The target was the UPF0102 protein Sden_0272 from Shewanella denitrificans: MTTGQEAEQLARTYLEKQGLEYVAHNVRYPFGELDLVMRHQDFWVFVEVKFRTNTQFGGALQAIRPKQIQRIRKAANHYLQLNKINAPCRFDVLAIDGLQINWLQGCF

The starting binder was a nanobody (VHH): QVQLVESGGGLVQAGGSLRLSCAASGSIASAFRVGWYRQAPGKQRELVAAIFSSGSIIYADSVKGRFTLSRDNAKNTVYLQMNSLKPEDTAVYYCNVIDLEVYWGQGTQVTVSS

Structure prediction before any mutation:
């Protein structure tokens, strides 16, 4: 298991304890990918997992480039269409570093 | 909840060695990451060395080849062997665990005199 896979497993377990329901992970398309697909109440939640060894909090957020956001949104739309999902969705980030685990809900 | 207790700090001359220990009150064998940070006066806390649940170990560039991280899962303890110590290694050293919660110890002082 790679360090990235370990971070995603931690993120999944963390979010399950917050009341989210796990659906899928590592959904990959040629045009984008989804780290975690979760459910919370009526929402489909697409979670991007960021892990940094550095202690700076803002570094994880600064790593999310507009092109990556576009790829995530495209992958999420495709996922929703393939699974015939007609429900609201949101995009979360789970940022992990040595100081804290920071869950940013609906941040893009 | 996990409590972390560091020990093994002290005063040592440059070129000397110290071994830091971090004893956890509960199991840390499956923790995402266990390791050591340090903070010198007037500086930000920085990562020194860490071991992941996979067994992978990372070191800060400034300590590679001089410091060795090890873990004894049966004792819930992590060790930092610090060799060839330099005055620049003077800092408070903190044990850190990242799991579902992030835990810190109270820190242990390491002072390296020239």
């Amino acid at each position: 298991m790679t360090t990235g896979q370990e971070a995603e497993q931690l993120a999944r377990t963390y979010l399950e304890k917050q009341g989210l329901e796990y659906v899928a992970h590592n959904v990959r398309y040629p045009f984008g990918e989804l780290d975690l697909v979760m459910r919370h109440q009526d929402f489909w939640v697409f979670v991007e997992v960021k892990f940094r060894t550095n202690t700076q909090f803002g570094g994880a957020l600064q790593a999310i480039r507009p092109k990556q956001i576009q790829r995530i949104r495209k992958a999420a739309n495709h996922y929703l269409q393939l699974n015939k999902i007609n429900a609201p969705c949101r995009f979360d980030v789970l940022a992990i570093d040595g100081l804290q685990i920071n869950w940013l809900q609906g941040c893009f | 909840q996990v409590q972390l207790v560091e020990s093994g700090g002290g005063l040592v001359q440059a070129g000397g060695s110290l071994r830091l220990s971090c004893a956890a009150s509960g199991s840390i064998a499956s923790a995402f990451r266990v390791g050591w940070y340090r903070q010198a006066p007037g500086k930000q806390r920085e990562l020194v060395a860490a071991i992941f649940s996979s067994g992978s170990i990372i070191y800060a560039d400034s300590v590679k080849g001089r410091f060795t991280l090890s873990r004894d899962n049966a004792k819930n303890t992590v060790y930092l062997q610090m060799n060839s110590l330099k005055p620049e290694d003077t800092a408070v050293y903190y044990c850190n665990v990242i799991d579902l919660e992030v835990y810190w110890g109270q820190g242990t002082q390491v002072t390296v005199s020239s």

The target's site combined a helical face (T3, E6, A7, L10, T13, Y14), strand residue F51 with the loop through T53 and T55, and a hairpin from I96 to I101. The nanobody, numbered sequentially rather than by an antibody scheme, met it with all three CDRs and some framework. All structures and effects here were computed by comparing predicted complexes, and none was measured.

The first candidate was F52W in CDR2, where the phenylalanine had packed against target T3 and F51. It was predicted to worsen binding greatly. No reliable pose emerged, perhaps because the larger indole did not fit between those residues.

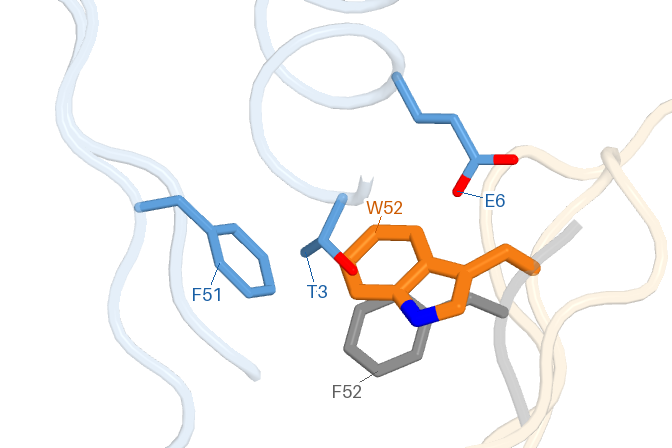
F52W near target T3, E6 and F51, with the old side chain gray, the new one orange and the target's residues blue. In every panel, a dashed line is a polar contact in that particular model; a bond that most other predictions lack is treated as absent in the text.

S54R replaced a CDR2 serine that hydrogen-bonded to target E6 through both backbone and side chain. This candidate underperformed the baseline in predicted binding and could not be placed with confidence. Arginine complements glutamate in charge, but may have been too long for a close contact made by serine.

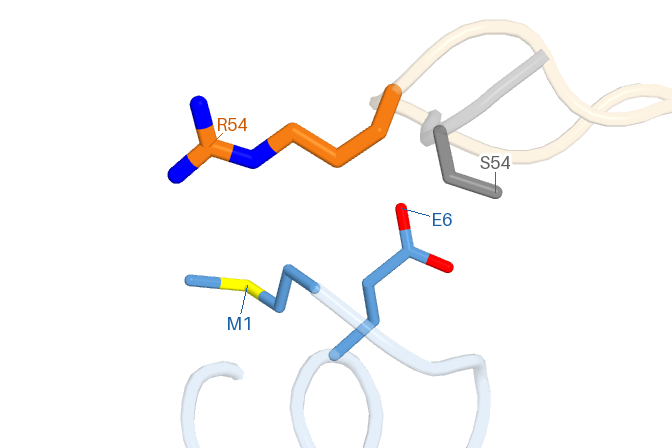
S54R beside target M1 and E6.

Next door, S53K changed another serine that hydrogen-bonded to target E6. Modelling suggested better binding, and this became the baseline. The lysine only grazed E6, so the gain may have come from general attraction to the acidic side chain.

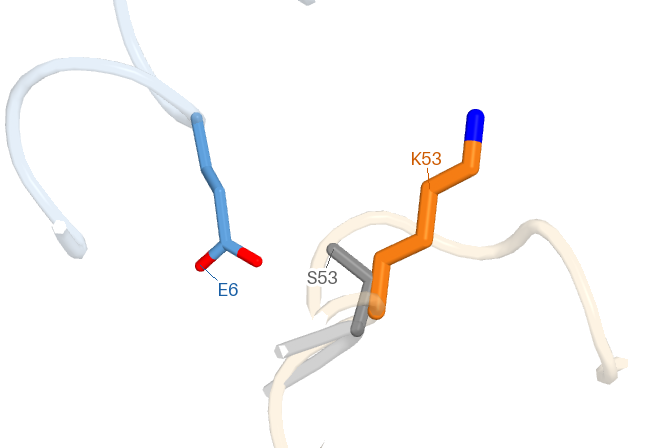
S53K beside target E6.

I98V shortened a CDR3 isoleucine that lay against target G98. Following this mutation, the binder was expected to bind less tightly. Valine kept the same contact, which left the decline unexplained.

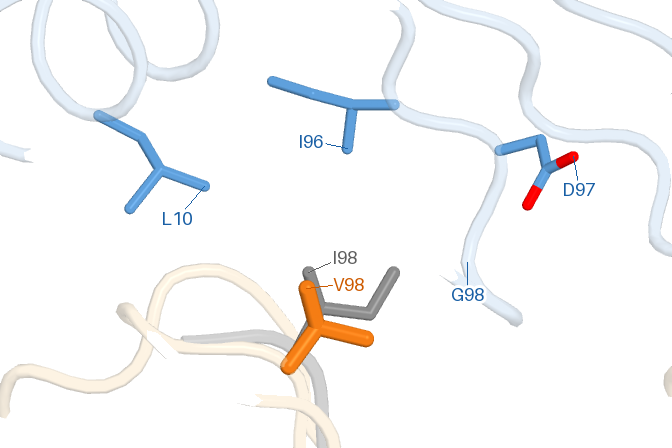
I98V among target L10, I96, D97 and G98.

F52L put an aliphatic side chain in place of the ring resting on target T3 and F51. Predicted binding became much worse, with no dependable pose. In this background, leucine may not have made up for the lost aromatic packing.

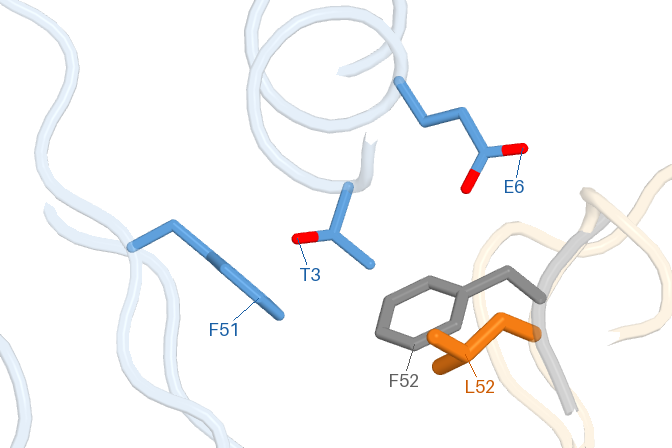
F52L near target T3, E6 and F51.

A29P/R33Q/I58N/D99S spanned all three CDRs. A29 had no steady contact, R33 hydrogen-bonded to the backbone of target T53, I58 packed on T53, and D99 brushed target L10 and I101. The candidate fell far short of the baseline in predicted binding. Its placement was uncertain, and no single mutation could be blamed.

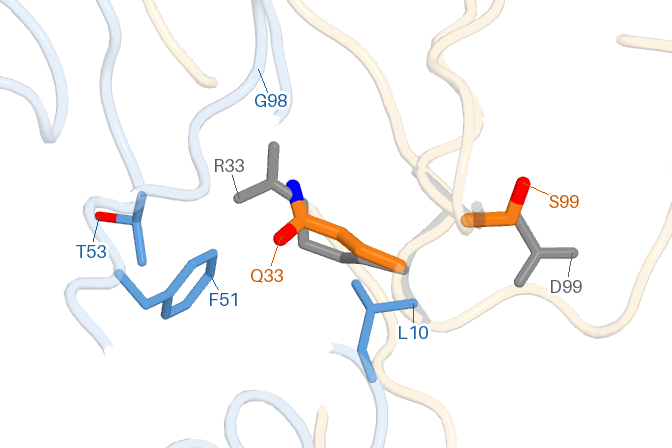
R33Q and D99S laid onto the earlier pose, with target L10, F51, T53 and G98.

D99H alone changed the CDR3 aspartate at the edge of target L10 and I101. The calculation pointed to poorer binding. Histidine touched the same pair just as lightly, so the contacts offered no reason.

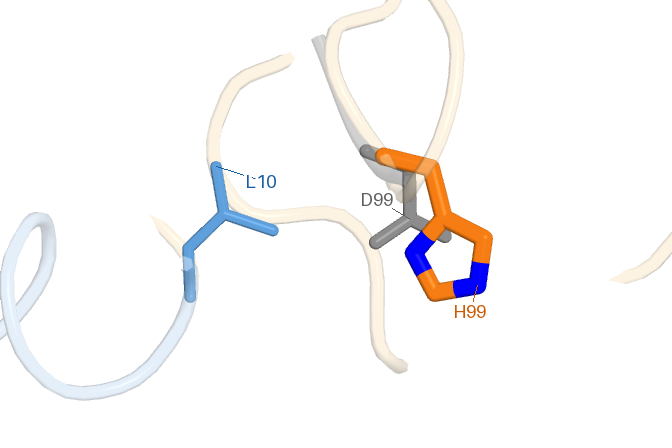
D99H beside target L10.

F52N/S54R/I98T/L100W altered the residues contacting target T3 and F51, E6, G98, and the helical patch of T13, Y14 and K17, respectively. With these mutations, the binder was predicted to bind far less tightly, and no convincing pose was found. Two hydrophobic contacts had turned polar and S54R had already fared poorly alone, but the effects were inseparable.

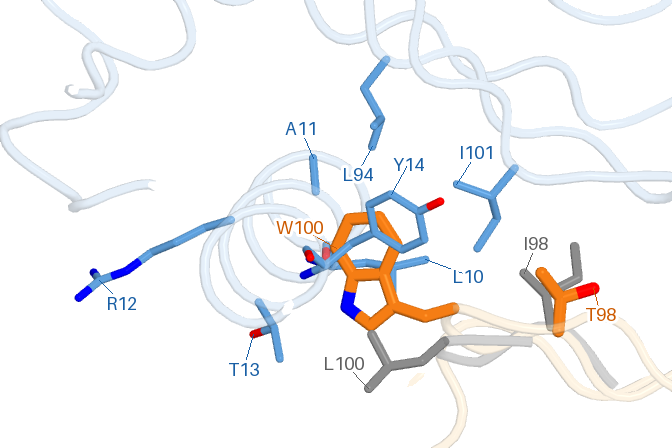
L100W and I98T laid onto the earlier pose, near target L10, T13, Y14 and I101.

I98L kept the volume of the side chain against target G98 but moved its branch point. It was predicted to weaken binding sharply, leaving no trustworthy pose. Since valine had cost less, branching close to the backbone may have suited this position.

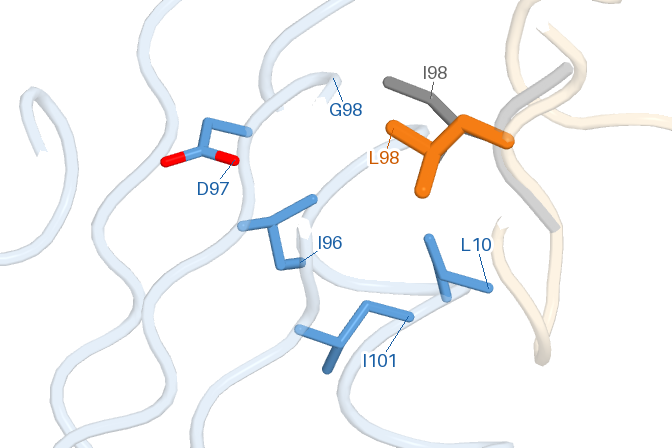
I98L among target L10, I96, D97, G98 and I101.

F32S/F52H/L100Q/V102N made four hydrophobic residues more polar. F32 in CDR1 had packed on target E6, A7, L10 and F51, and F52 on T3 and F51. L100 had covered target T13, Y14 and K17, and V102 target L99 and Q100. This candidate trailed the baseline by a wide margin in predicted binding and had no settled pose. The combined loss of nonpolar surface was the likely cause.

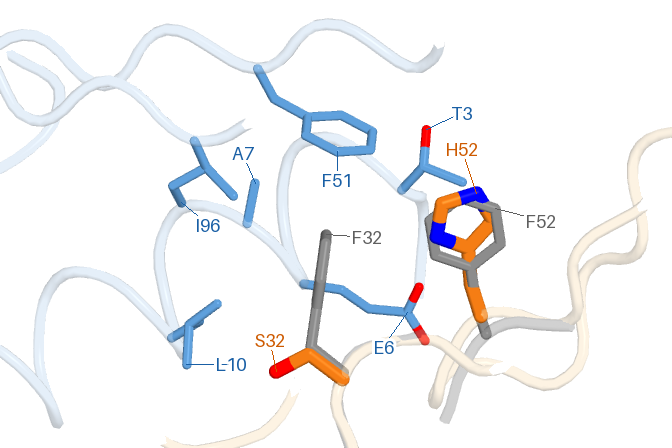
F32S and F52H laid onto the earlier pose, near target T3, E6, A7, L10 and F51.

R33M removed the CDR1 arginine that hydrogen-bonded to the backbone of target T53. The prediction indicated better binding, and the mutation joined S53K in the baseline. Methionine barely reached target F51, but the framework contacts shifted: binder Y37 gained packing on target T53 and W104 on T55 and G98, while I58 lost T53. A neutral, flexible side chain may have let the surfaces settle together better.

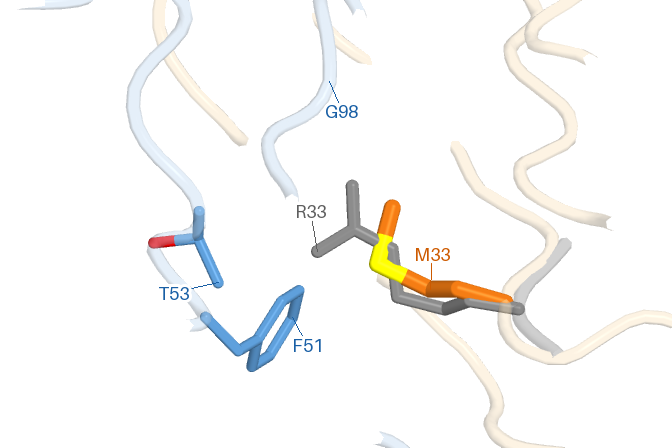
R33M near target F51, T53 and G98.

A31F/F52L/I98V/D99S came next. A31 had no steady contact, F52 packed on target T3 and F51, I98 now only skimmed target L10, I96, D97 and G98, and D99 brushed L10 and I101. Following these mutations, the binder was predicted to bind more tightly, and all four were carried forward. L52 kept both contacts, V98 packed on target G98, F31 made no steady contact, and S99 stayed peripheral. Binder F32 gained target I96, and M33 and Y37 gained G98, while Y37 lost T53 and T55.

F52L and I98V had each been unfavorable alone on an earlier baseline. Their effects apparently depended on their neighbors, including M33, though no one mutation could be credited.

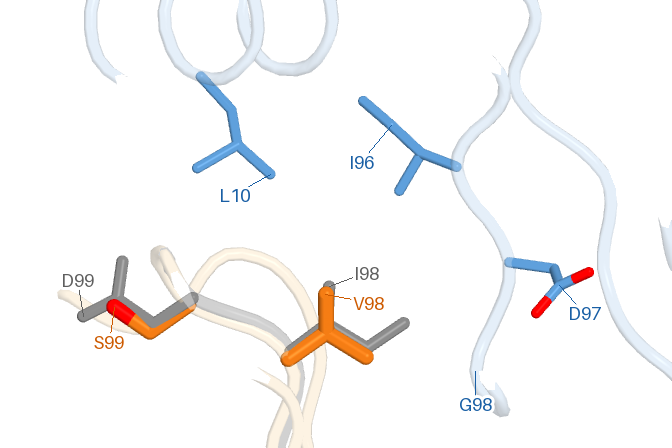
I98V and D99S among target L10, I96, D97 and G98.

V98I restored isoleucine where valine rested on target G98. Predicted binding worsened. Isoleucine packed on target I96 instead, and binder R45 gained a backbone hydrogen bond to target T55, but F32 lost I96, M33 lost G98 and Y37 lost L99. The extra methyl group, preferred earlier, now seemed to displace its neighbors.

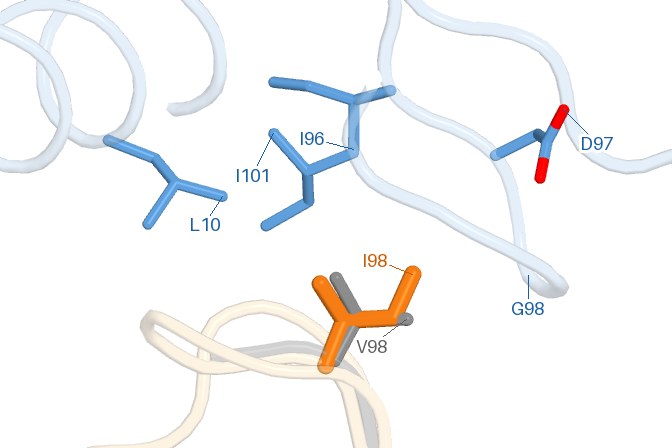
V98I among target L10, I96, D97, G98 and I101.

F32Y added a hydroxyl to the ring nestled among target E6, A7, L10, F51 and I96. This candidate performed far below the baseline in predicted binding and yielded no reliable pose. The largely nonpolar pocket probably offered the hydroxyl neither room nor a partner.

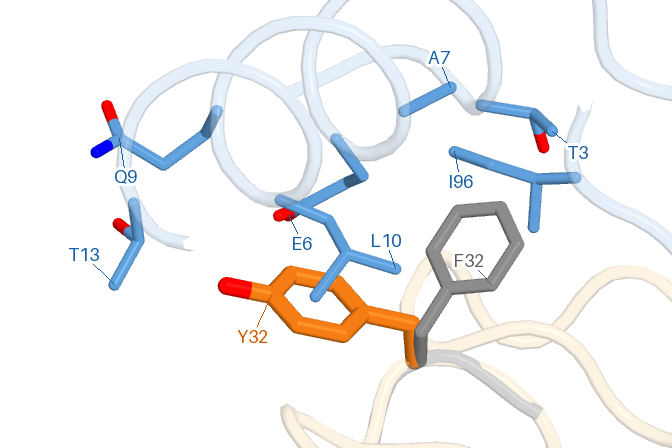
F32Y near target T3, E6, A7, L10 and I96.

K53R/L100T/E101N/V102N changed the lysine, which by now formed a salt bridge with target E6, and three CDR3 residues. L100 had packed on target L10, T13 and Y14, E101 had grazed target I101, and V102 had packed on target L99 and Q100. Modelling suggested much poorer binding, with no clear placement. The positive charge was retained, so lost CDR3 packing was a plausible but untested cause.

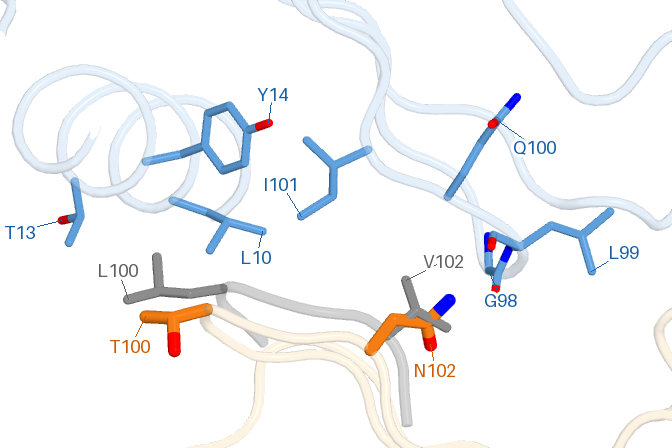
V102N and L100T laid onto the earlier pose, near target L10, T13, Y14, L99 and Q100.

K53H on its own replaced the lysine paired with target E6. After this mutation, the binder was expected to bind far less tightly. Histidine still packed on E6 and hydrogen-bonded to it, but the salt bridge was gone. Like the original serine, a mostly neutral hydrogen-bond partner appeared to be a poor substitute for a positive charge.

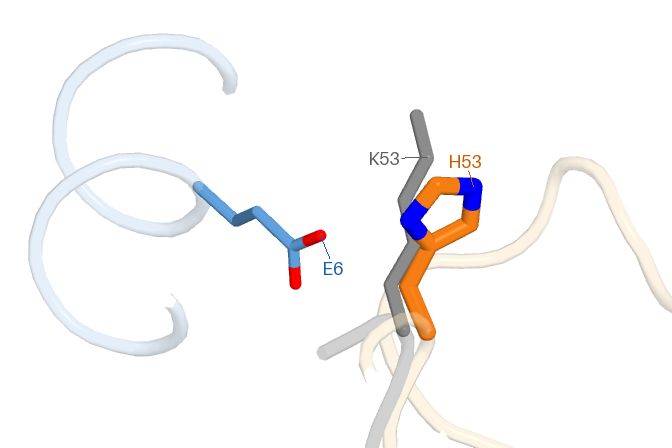
K53H beside target E6.

M33Q/L52F/K53S/V98I combined three reversions with a polar replacement for methionine. M33 had packed on target F51 and G98, L52 on T3 and F51, K53 on E6, and V98 on G98. Predicted binding dropped steeply, and the pose was unresolved. This agreed with the single mutations at 53 and 98, without isolating the other two.

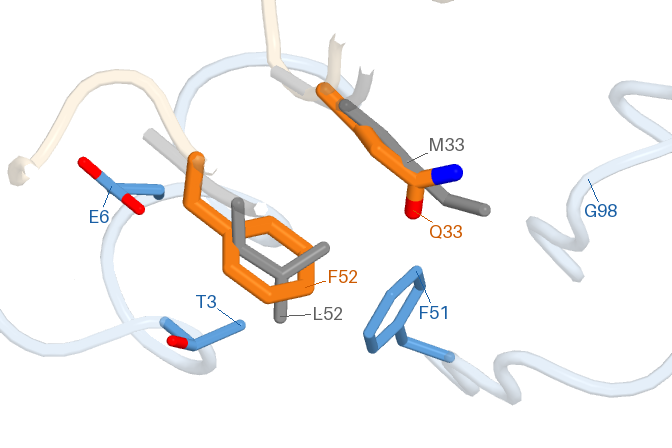
L52F and M33Q near target T3, E6, F51 and G98.

F32P/S54P/S99T/L100F introduced two prolines and enlarged two CDR3 residues. F32 had filled the pocket around target A7 and F51, S54 now hydrogen-bonded to target T3, S99 brushed L10 and I101, and L100 lay on L10, T13 and Y14. The candidate was far behind the baseline in predicted binding and lacked a credible pose. Losing the ring and the hydroxyl, or constraining two loops, could each have contributed.

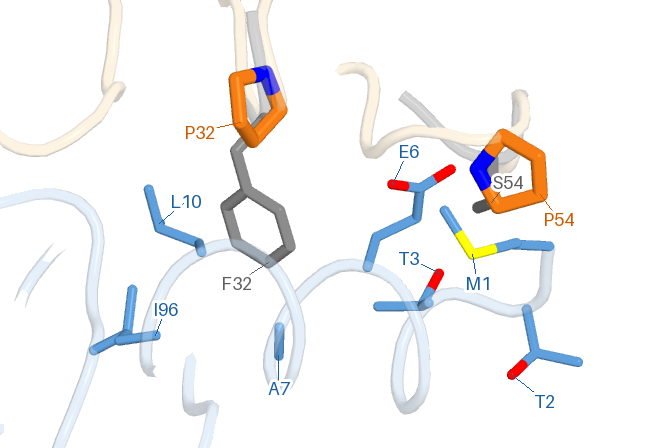
F32P and S54P laid onto the earlier pose, near target T3, E6, A7, L10 and I96.

L100Y placed an aromatic ring where leucine covered target L10, T13 and Y14. The calculation indicated much poorer binding. Tyrosine packed on target T13 and K17 but lost L10 and Y14, although binder V102 gained target I101. The longer side chain probably could not sit in the patch that leucine had filled.

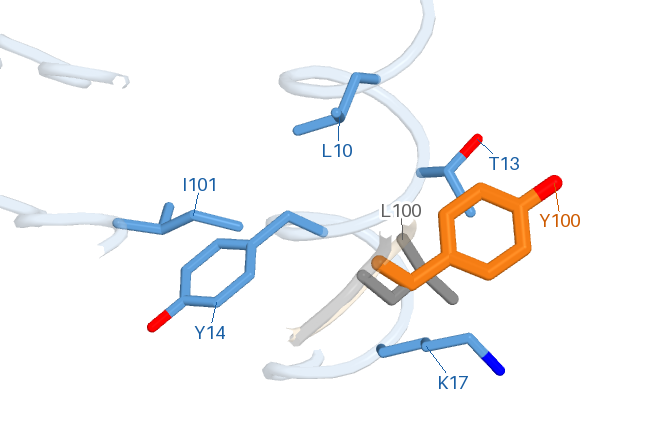
L100Y near target L10, T13, Y14, K17 and I101.

The best design carried A31F/R33M/F52L/S53K/I98V/D99S, had a confidently modelled interface, and was predicted to bind far better than the start: QVQLVESGGGLVQAGGSLRLSCAASGSIASFFMVGWYRQAPGKQRELVAAILKSGSIIYADSVKGRFTLSRDNAKNTVYLQMNSLKPEDTAVYYCNVVSLEVYWGQGTQVTVSS

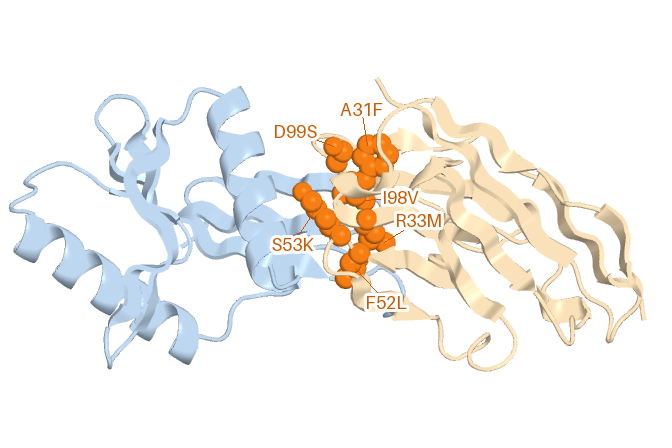
The whole final complex, with the target pale blue, the binder pale orange and the side chains that differ from the start as orange spheres.

The predictions favored a closely fitted hydrophobic interface with one charged anchor. At binder position 32 they preferred phenylalanine, in the pocket formed by target E6, A7, L10, F51 and I96. At 100 they preferred leucine against target L10, T13 and Y14. Lysine at 53 supplied the charge for target E6, with a small serine at 54 hydrogen-bonding to T3. Methionine at 33 was favored over arginine beside target F51 and G98.

Binder positions 52 and 98 were best treated together with their neighbors: phenylalanine and isoleucine were favored early, whereas leucine and valine belonged to the best combination. The target's hairpin was also held by binder V102 on L99 and Q100, by framework Y37 and W104 on L99, and by a hydrogen bond from binder N96 to the G98 backbone, though none of these was tested alone.

The predictions argued against tyrosine at binder position 32 or 100, tryptophan at 52, histidine at 53 or 99, arginine at 54, leucine at 98, and making several hydrophobic contacts polar at once.